Designing a nanobody against Drosophila nuclear RNA export factor 2

Target, from a fusion of nuclear RNA export factor 2 with Panoramix: SQAEEDSLDVKDHKLLLFQEVTGLISTWVTSIVEEADWDFERALKLFIQKNADHEIPDLAFAKLGSHMNTVNLSKADKRSLAVARAELVLEQIQQKAN

Starting nanobody: QVQLVESGGGLVQPGGSLRLSCAASGFSIRRNDMSWVRQAPGEGFEWVSSIYRSGETKDGDSAKGRFTTSRDDAKNTLYLQMSNLQPEDTGVYYCATSEKIDGVDVIFSWGQGTQVTVSS

Here is the predicted structure of the unmutated complex.
């Protein structure tokens, strides 16, 4: 139906944008977004929490290569970049709420 | 393919001015929300300003009163006019597109950045 197609399209879009922000491989993206009940703000918070708790392996950051200067970055540097981007988005959310 | 290319950065003395440009291709800037973001060495990203598809602008605390964001729809180009620059404004400046998801402006599709250095 149209409602089901819109819902699937919206979910696919959230997964794409979450992956673009974090650089995580698809299995990690899906797992975090589903745990967040498809709430983008909650998903970002969960990502940051899981990273701080050392739950996300370095290999999971394999998709953070779309920027010109990330191809030769270490996996630790890719992780740091992903966290910085997620924090920027969360900061904007918090500024809006205030 | 979406592409954003920043230019206009350089070395300027404190109190000086620069105008940054961001040439967009592969999409129309007039139908998208656009943002300027900056990063100083060893620091996280800082949101500078946004211009929404409506034409409304919103400035971050560091930009208020000093920077003006505008766009030229015919040239598909975003601008950041910076004045009264201070050493604290030094960093790489990126333009980016954004999209609203669950009421959140998610910044994505970043350019390569242009270096702004404010030093005597």
């Amino acid at each position: 139906s149209q409602a089901e197609e819109d819902s699937l399209d919206v979910k696919d879009h959230k997964l794409l944008l979450f992956q673009e922000v974090t650089g995580l491989i698809s299995t990690w993206v899906t797992s975090i977004v589903e745990e967040a009940d498809w709430d983008f703000e909650r998903a970002l918070k969960l990502f940051i929490q899981k990273n701080a708790d050392h739950e996300i392996p370095d290999l999971a950051f394999a998709k953070l290569g779309s920027h010109m200067n990330t191809v030769n970055l270490s996996k630790a540097d890719k992780r740091s970049l992903a966290v910085a981007r997620a924090e920027l988005v969360l900061e904007q959310i918090q500024q809006k709420a205030n | 393919q979406v592409q954003l290319v920043e230019s206009g950065g350089g070395l300027v003395q404190p109190g000086g001015s620069l105008r940054l440009s961001c040439a967009a291709s592969g999409f129309s800037i007039r139908r998208n929300d656009m943002s300027w973001v900056r990063q100083a060495p060893g620091e996280g990203f800082e949101w500078v300003s946004s211009i929404y598809r409506s034409g409304e602008t919103k400035d971050g605390d560091s930009a208020k009163g000093r920077f003006t964001t505008s766009r030229d729809d015919a040239k598909n180009t975003l601008y950041l006019q910076m004045s009264n620059l201070q050493p604290e404004d030094t960093g790489v400046y990126y333009c980016a597109t954004s999209e609203k998801i669950d009421g959140v402006d998610v910044i994505f599709s970043w350019g390569q950045g242009t270096q702004v250095t404010v030093s005597s």

The site is mostly helical. At the start, the binder's framework residues V37, F45 and W110 meet target L88, with F45 also covering target L81, A84 and R85, and binder W47 resting on target Q92. The binder's CDR3 loop reaches target H13, K14, L17, F40 and I93. Numbering runs sequentially along each chain, not by an antibody scheme.

All structures and binding changes here are a model's predictions, not observations. Each candidate makes one or two swaps in the template, the best binder so far, and is compared with it.

1. Do V106->I and F108->M favour binding or disfavour it? They are predicted to disfavour it. In the template's CDR3, V106 lies against target F40 and F108 against target L17. Both replacements stay hydrophobic, yet the model cannot place the candidate reliably. Shape may matter as well as greasiness, though neither swap can be blamed alone.

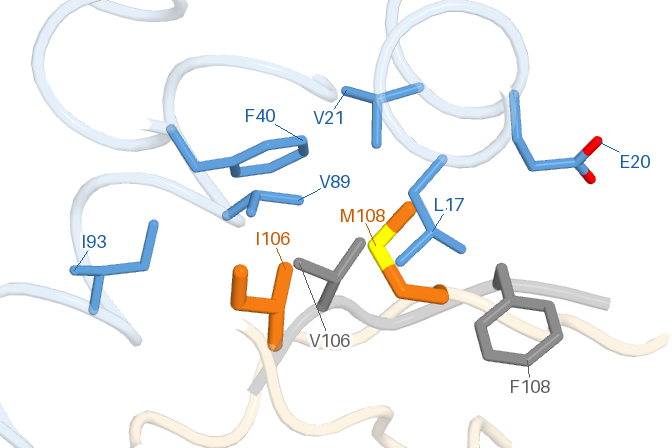
V106->I and F108->M near target L17, F40 and V89, with old side chains in gray, new ones in orange and target residues in blue. Here and below, any dashes link polar atoms that lie close in one sampled model; the text counts only contacts that most of the models share.

2. Does V106->L compromise binding relative to the template? Yes, the model expects it to. Leucine is longer than the valine that touches target F40, and branches farther from the backbone. No dependable pose emerges, which suggests that this spot does not welcome just any hydrophobic side chain.

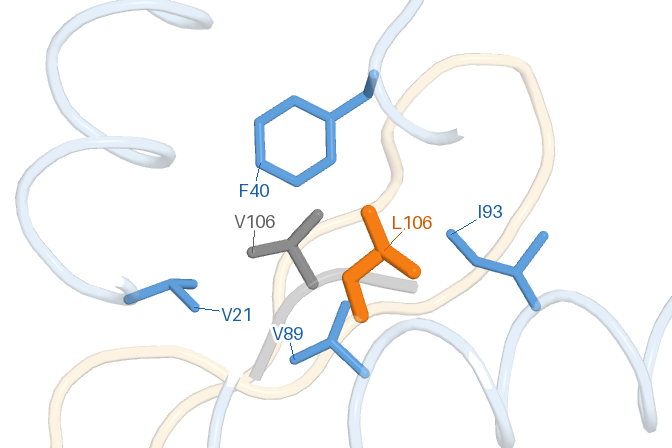
V106->L near target V21, F40, V89 and I93.

3. Could D105->L with V106->A boost affinity for the target? No, the computed affinity falls. Binder D105 only grazes target V89 and Q92, while V106 meets target F40. The swaps remove a charge and shrink a hydrophobic contact residue, and the pose becomes uncertain. Alanine may be too small, but the leucine could also be responsible.

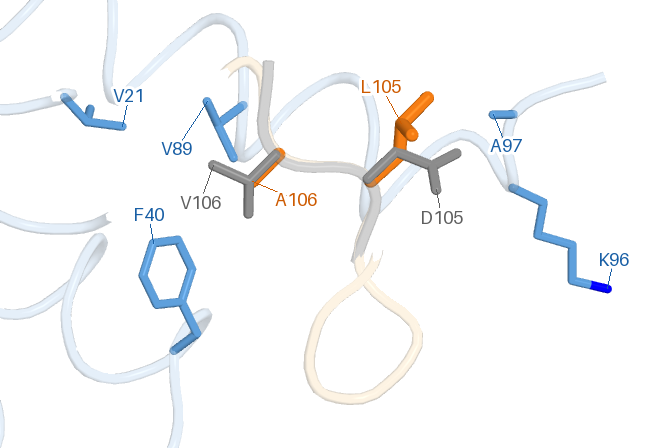
D105->L and V106->A near target F40, V89 and K96.

4. Does D105->N favour binding or disfavour it? Neither, the prediction suggests. Asparagine keeps aspartate's shape without its charge, and the faint touch on target V89 and Q92 gives way to no lasting contact. The charge seems to contribute little, and the template stays as it is.

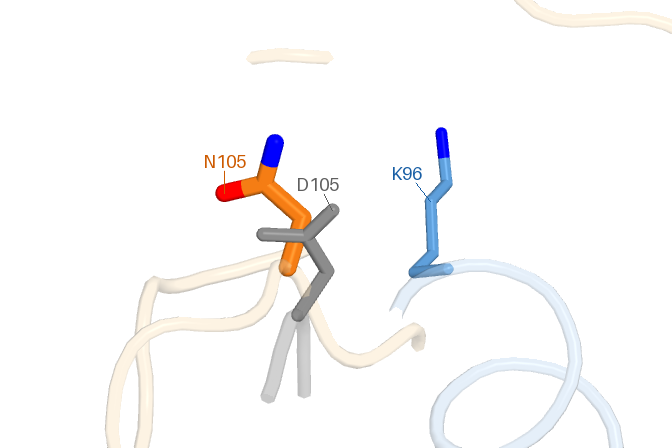
D105->N near target K96.

5. Does D102->T compromise binding? Yes, as modelled it does. At this stage, D102 in CDR3 forms a salt bridge with target K14 and a hydrogen bond to the backbone of target F40, despite the like charge of target D39 nearby. Neutral threonine cannot make that salt bridge, which may be why no convincing pose is found.

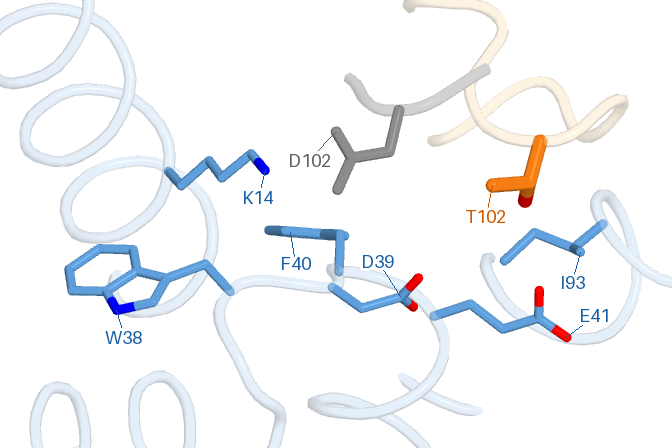
D102->T, laid onto the template's pose, near target K14, D39 and F40.

6. Could I101->E with D102->E boost affinity? No, weaker binding is predicted. Binder I101 nestles against target K14, L17 and F40, next to the salt bridge made by D102. The candidate has no reliable pose. An added charge beside hydrophobic residues could be costly, as could a longer acid at 102, and the pair does not separate these effects.

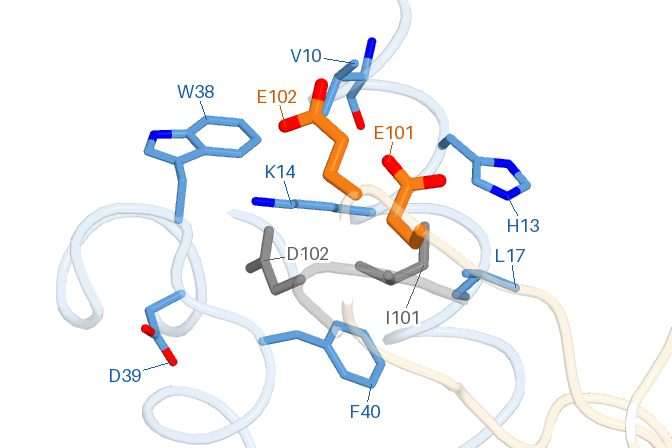
I101->E and D102->E near target K14, L17, D39 and F40.

7. Does I101->Q favour binding or disfavour it? The model says it favours it, and this candidate becomes the template. Glutamine touches target K14, L17 and F40, as isoleucine does. Elsewhere, binder W47 gains contact with target Q95 and K96, and binder Y52 hydrogen-bonds to that lysine. A neutral polar tip may suit this partly charged patch and let the binder settle differently.

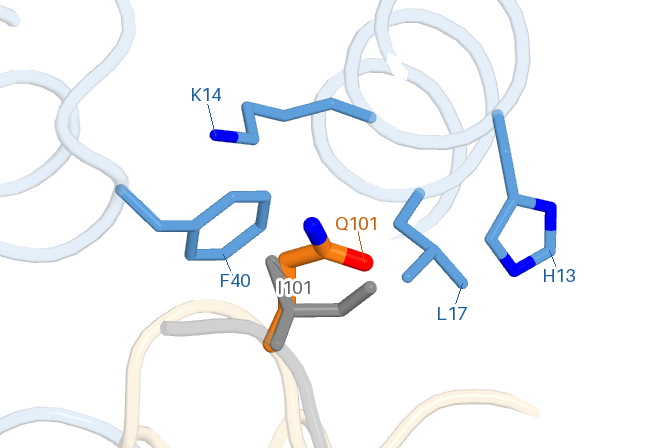
I101->Q near target H13, K14, L17 and F40.

8. Do S35->T and I107->L compromise binding? No, predicted binding about matches the template's, and neither swap is kept. In CDR1, position 35 goes from brushing target Q92 to having no consistent contact. In CDR3, position 107 trades packing on target L88 and Q92 for a hydrogen bond from its backbone to target R85. Gain and loss may cancel.

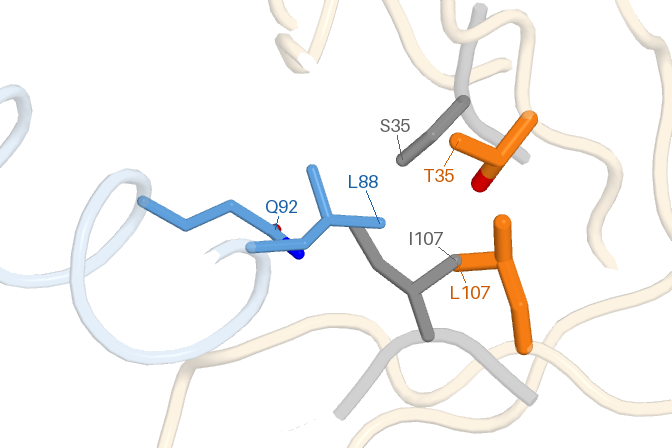
S35->T and I107->L near target L88 and Q92.

9. Could I107->P boost affinity? Yes, a large boost is predicted, and proline joins the template. It keeps isoleucine's contact with target L88 but gives up target Q92, and the pose shifts. Binder D102 now meets target I93, and binder V104 gains target Q92 and K96. Binder W47 loses target Q95 and K96, and the hydrogen bond from binder Y52 disappears. Proline restricts the backbone, so it plausibly holds CDR3 in a shape that fits this helix.

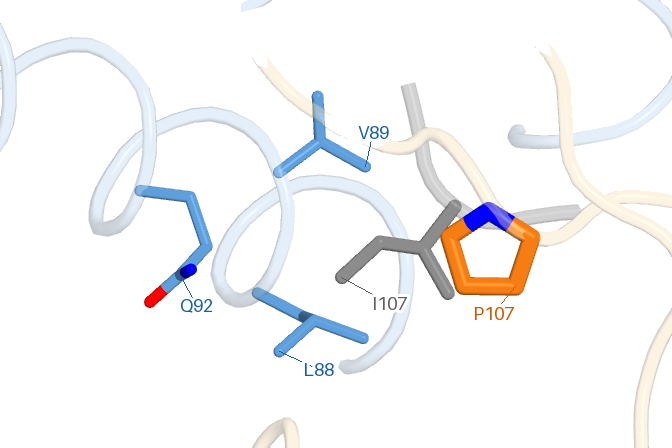
I107->P near target L88, V89 and Q92.

10. Do Q101->R and F108->S favour binding or disfavour it? They strongly disfavour it in the model, and the binder sits differently. Arginine keeps target L17 and forms a salt bridge with target E20, but lets go of target F40. Serine loses phenylalanine's packing on target L17 and E20, and merely skims target M68, N69 and R85. The new charge pair evidently does not make up for the other changes.

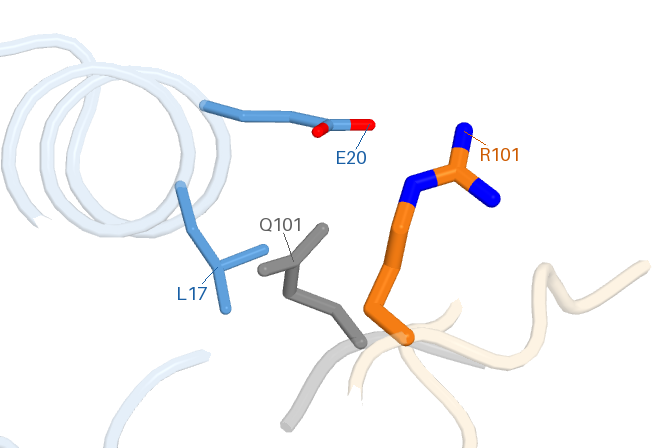
Q101->R near target L17 and E20, with the old binder laid onto the new pose.

11. Does S98->E compromise binding? Yes, severely, according to the prediction. S98 in CDR3 has no regular contact with the target, yet with glutamate there the model finds no trustworthy pose. Contacts do not explain this, though a larger, charged side chain might disturb the loop.

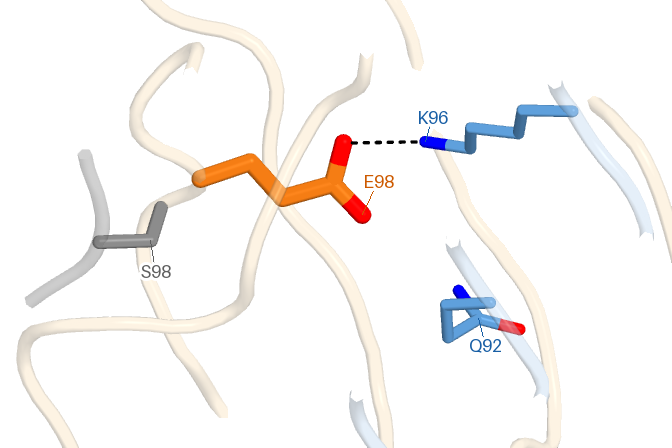
S98->E near target Q92 and K96.

12. Could V104->Q boost affinity? No, it is expected to reduce it sharply. Since the proline swap, binder V104 has rested against target Q92, I93 and K96. A compact hydrophobic group suits isoleucine and the carbon stems of its neighbours. Glutamine is longer and polar, a likely mismatch, and leaves the pose unresolved.

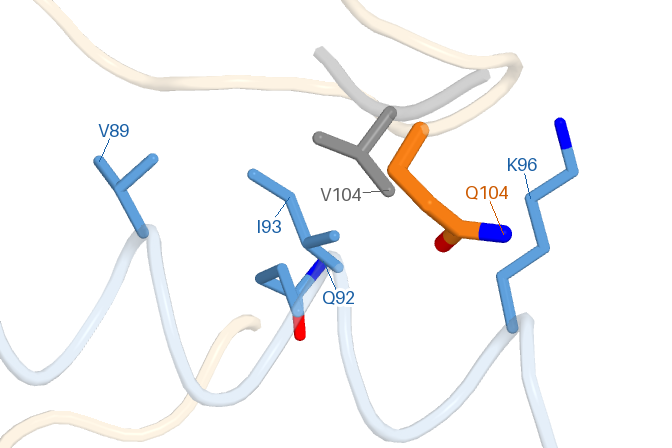
V104->Q near target Q92, I93 and K96.

13. Does D102->G favour binding or disfavour it? It is predicted to disfavour it heavily. In the current pose, binder D102 leans on target I93 instead of pairing with target K14. Glycine removes the side chain and adds flexibility next to binder G103. Either effect could explain why the candidate cannot be placed with confidence.

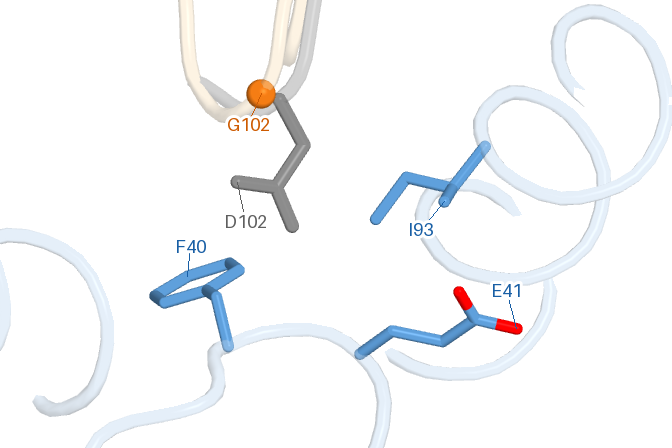
D102->G near target F40, E41 and I93.

14. Do E99->D and F108->I compromise binding? No, they are a predicted improvement, and both enter the template. The shorter acid at 99 still touches target H13 and L17, and isoleucine, like phenylalanine, touches target L17 and E20. Smaller side chains may fit this helix more comfortably, but the unchanged partners do not reveal which swap helps.

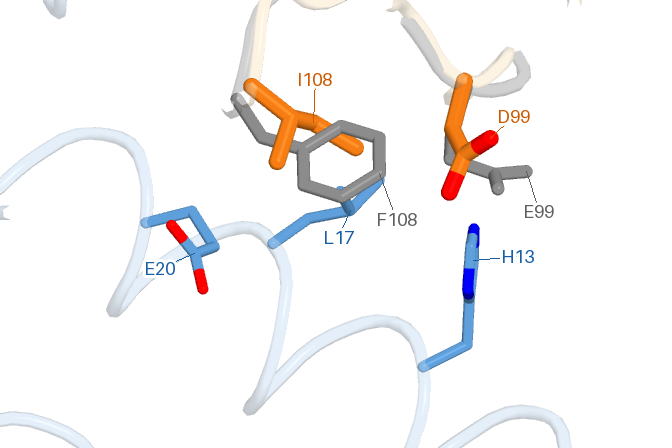
E99->D and F108->I near target H13, L17 and E20.

15. Could Q101->N with S109->R boost affinity? No, the model shows a steep drop. Asparagine, one carbon shorter than glutamine, keeps target F40 but loses target L17. Arginine presses on target H67, which serine hardly reaches, while binder D102 parts from target I93. Lost reach at 101 is a plausible cause, though the arginine may contribute.

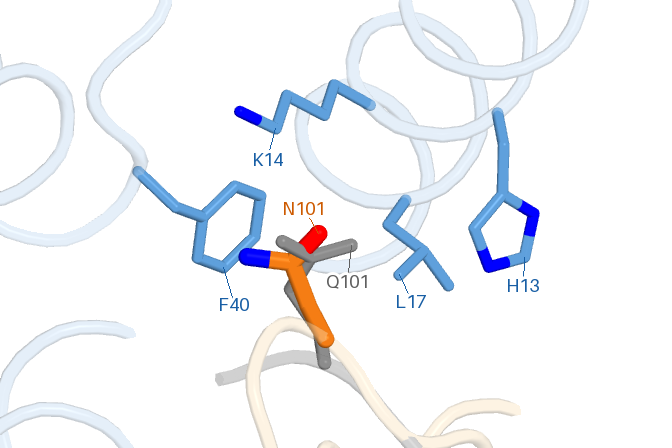
Q101->N near target H13, K14, L17 and F40.

16. Do Q101->I and I108->F favour binding or disfavour it? Computed binding is much weaker with these starting residues restored. Isoleucine adds target H13 and K14 to L17 and F40, and phenylalanine keeps target L17 and E20. However, binder D102 loses target I93, binder V104 loses target K96, and binder P107 loses target L88. A local gain seems to unseat the rest of the loop.

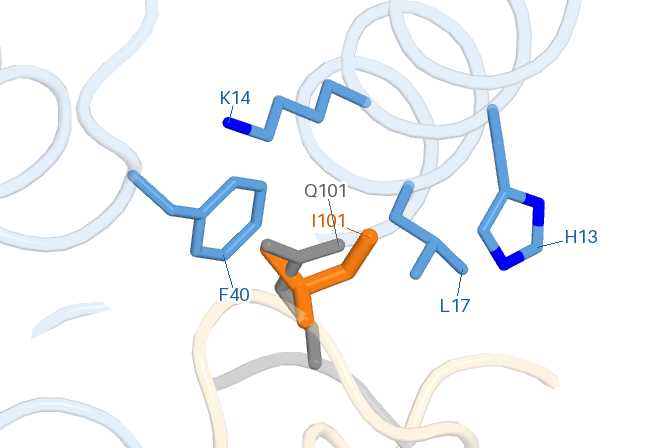
Q101->I near target H13, K14, L17 and F40.

17. Does Q101->I alone compromise binding? Yes, though the predicted loss is smaller than with the pair. Isoleucine adds target K14 to L17 and F40, but binder D102 again leaves target I93. Glutamine is thus preferred both before and after the proline swap. The milder loss also suggests that phenylalanine at 108 adds to the previous candidate's decline.

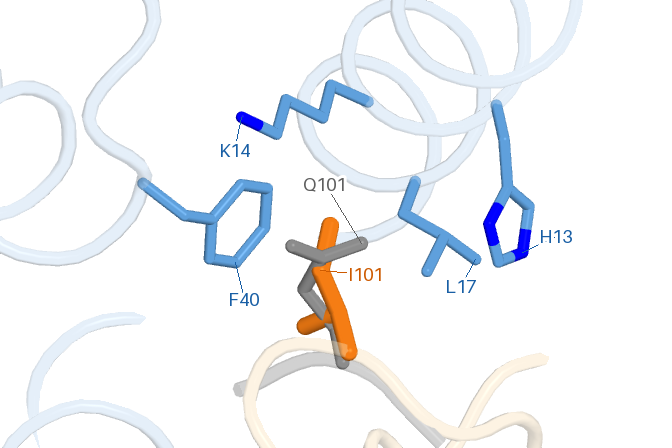
Q101->I on its own, near target H13, K14, L17 and F40.

18. Could D99->E with S109->D boost affinity? No, modelled binding stays about level, so the template is unchanged. Glutamate keeps target L17 but loses target H13, and aspartate at 109 is as marginal to target H67 as serine. Unless these swaps offset each other, this hints that the earlier paired gain owes more to I108 than to D99.

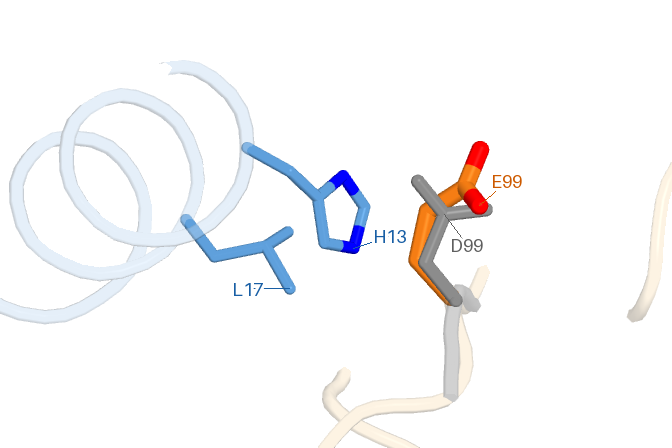
D99->E near target H13 and L17.

19. Do D102->S and G103->S favour binding or disfavour it? They are expected to disfavour it greatly. In the template, D102 contacts target I93, and the backbone of G103 hydrogen-bonds to target K96. With serines there, no credible pose remains. The turn may need glycine's backbone freedom, but other replacements of D102 also fare poorly, so that swap alone might suffice.

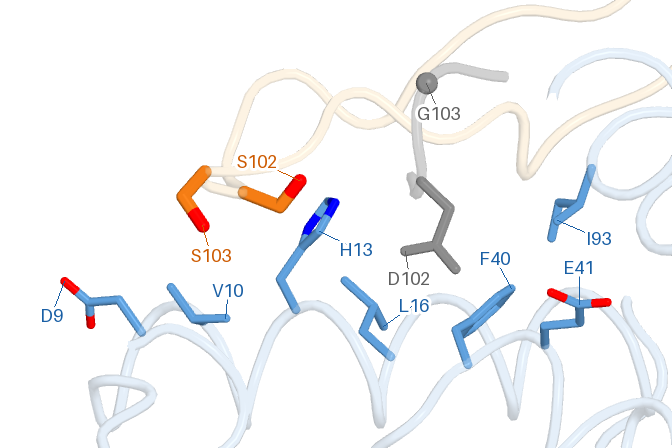
D102->S and G103->S, laid onto the template's pose, near target H13, F40 and I93.

The best design overall is candidate 14, which carries E99->D, I101->Q, I107->P and F108->I. It has a confidently modelled interface and is predicted to bind far better than the starting nanobody.

Final sequence: QVQLVESGGGLVQPGGSLRLSCAASGFSIRRNDMSWVRQAPGEGFEWVSSIYRSGETKDGDSAKGRFTTSRDDAKNTLYLQMSNLQPEDTGVYYCATSDKQDGVDVPISWGQGTQVTVSS

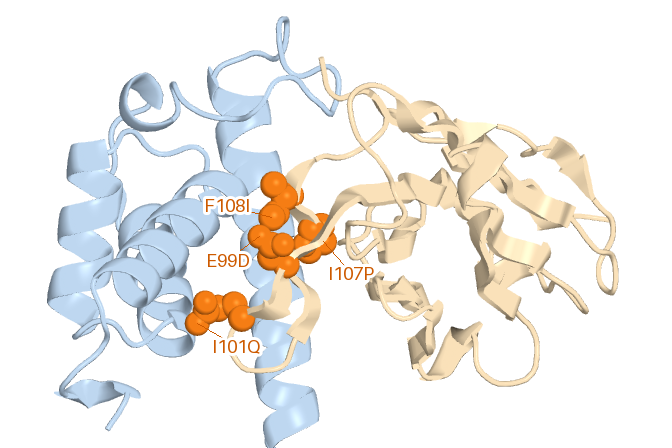
The whole final complex, with the target pale blue, the binder pale orange and side chains that differ from the start as orange spheres.

For this target, the predictions favour a hydrophobic framework face paired with a precisely shaped CDR3. Binder V37, F45 and W110 gather around target L88, with binder W47 on target Q92, although none of these is varied. In CDR3, proline at 107 against target L88 gives the largest predicted gain. Neutral glutamine at 101 spans target L17 and F40, isoleucine appears preferable to phenylalanine at 108 beside target L17 and E20, and either acid seems acceptable at 99.

The predictions also favour keeping binder D102 against target I93, G103 for its backbone bond to target K96, and compact valines at 104 and 106, the latter ending up on target V89. They count against glutamate at 98, glutamine at 104, leucine at 106 and every tested replacement of D102. Above all, they warn against pursuing an extra contact or salt bridge at the expense of how the whole loop sits.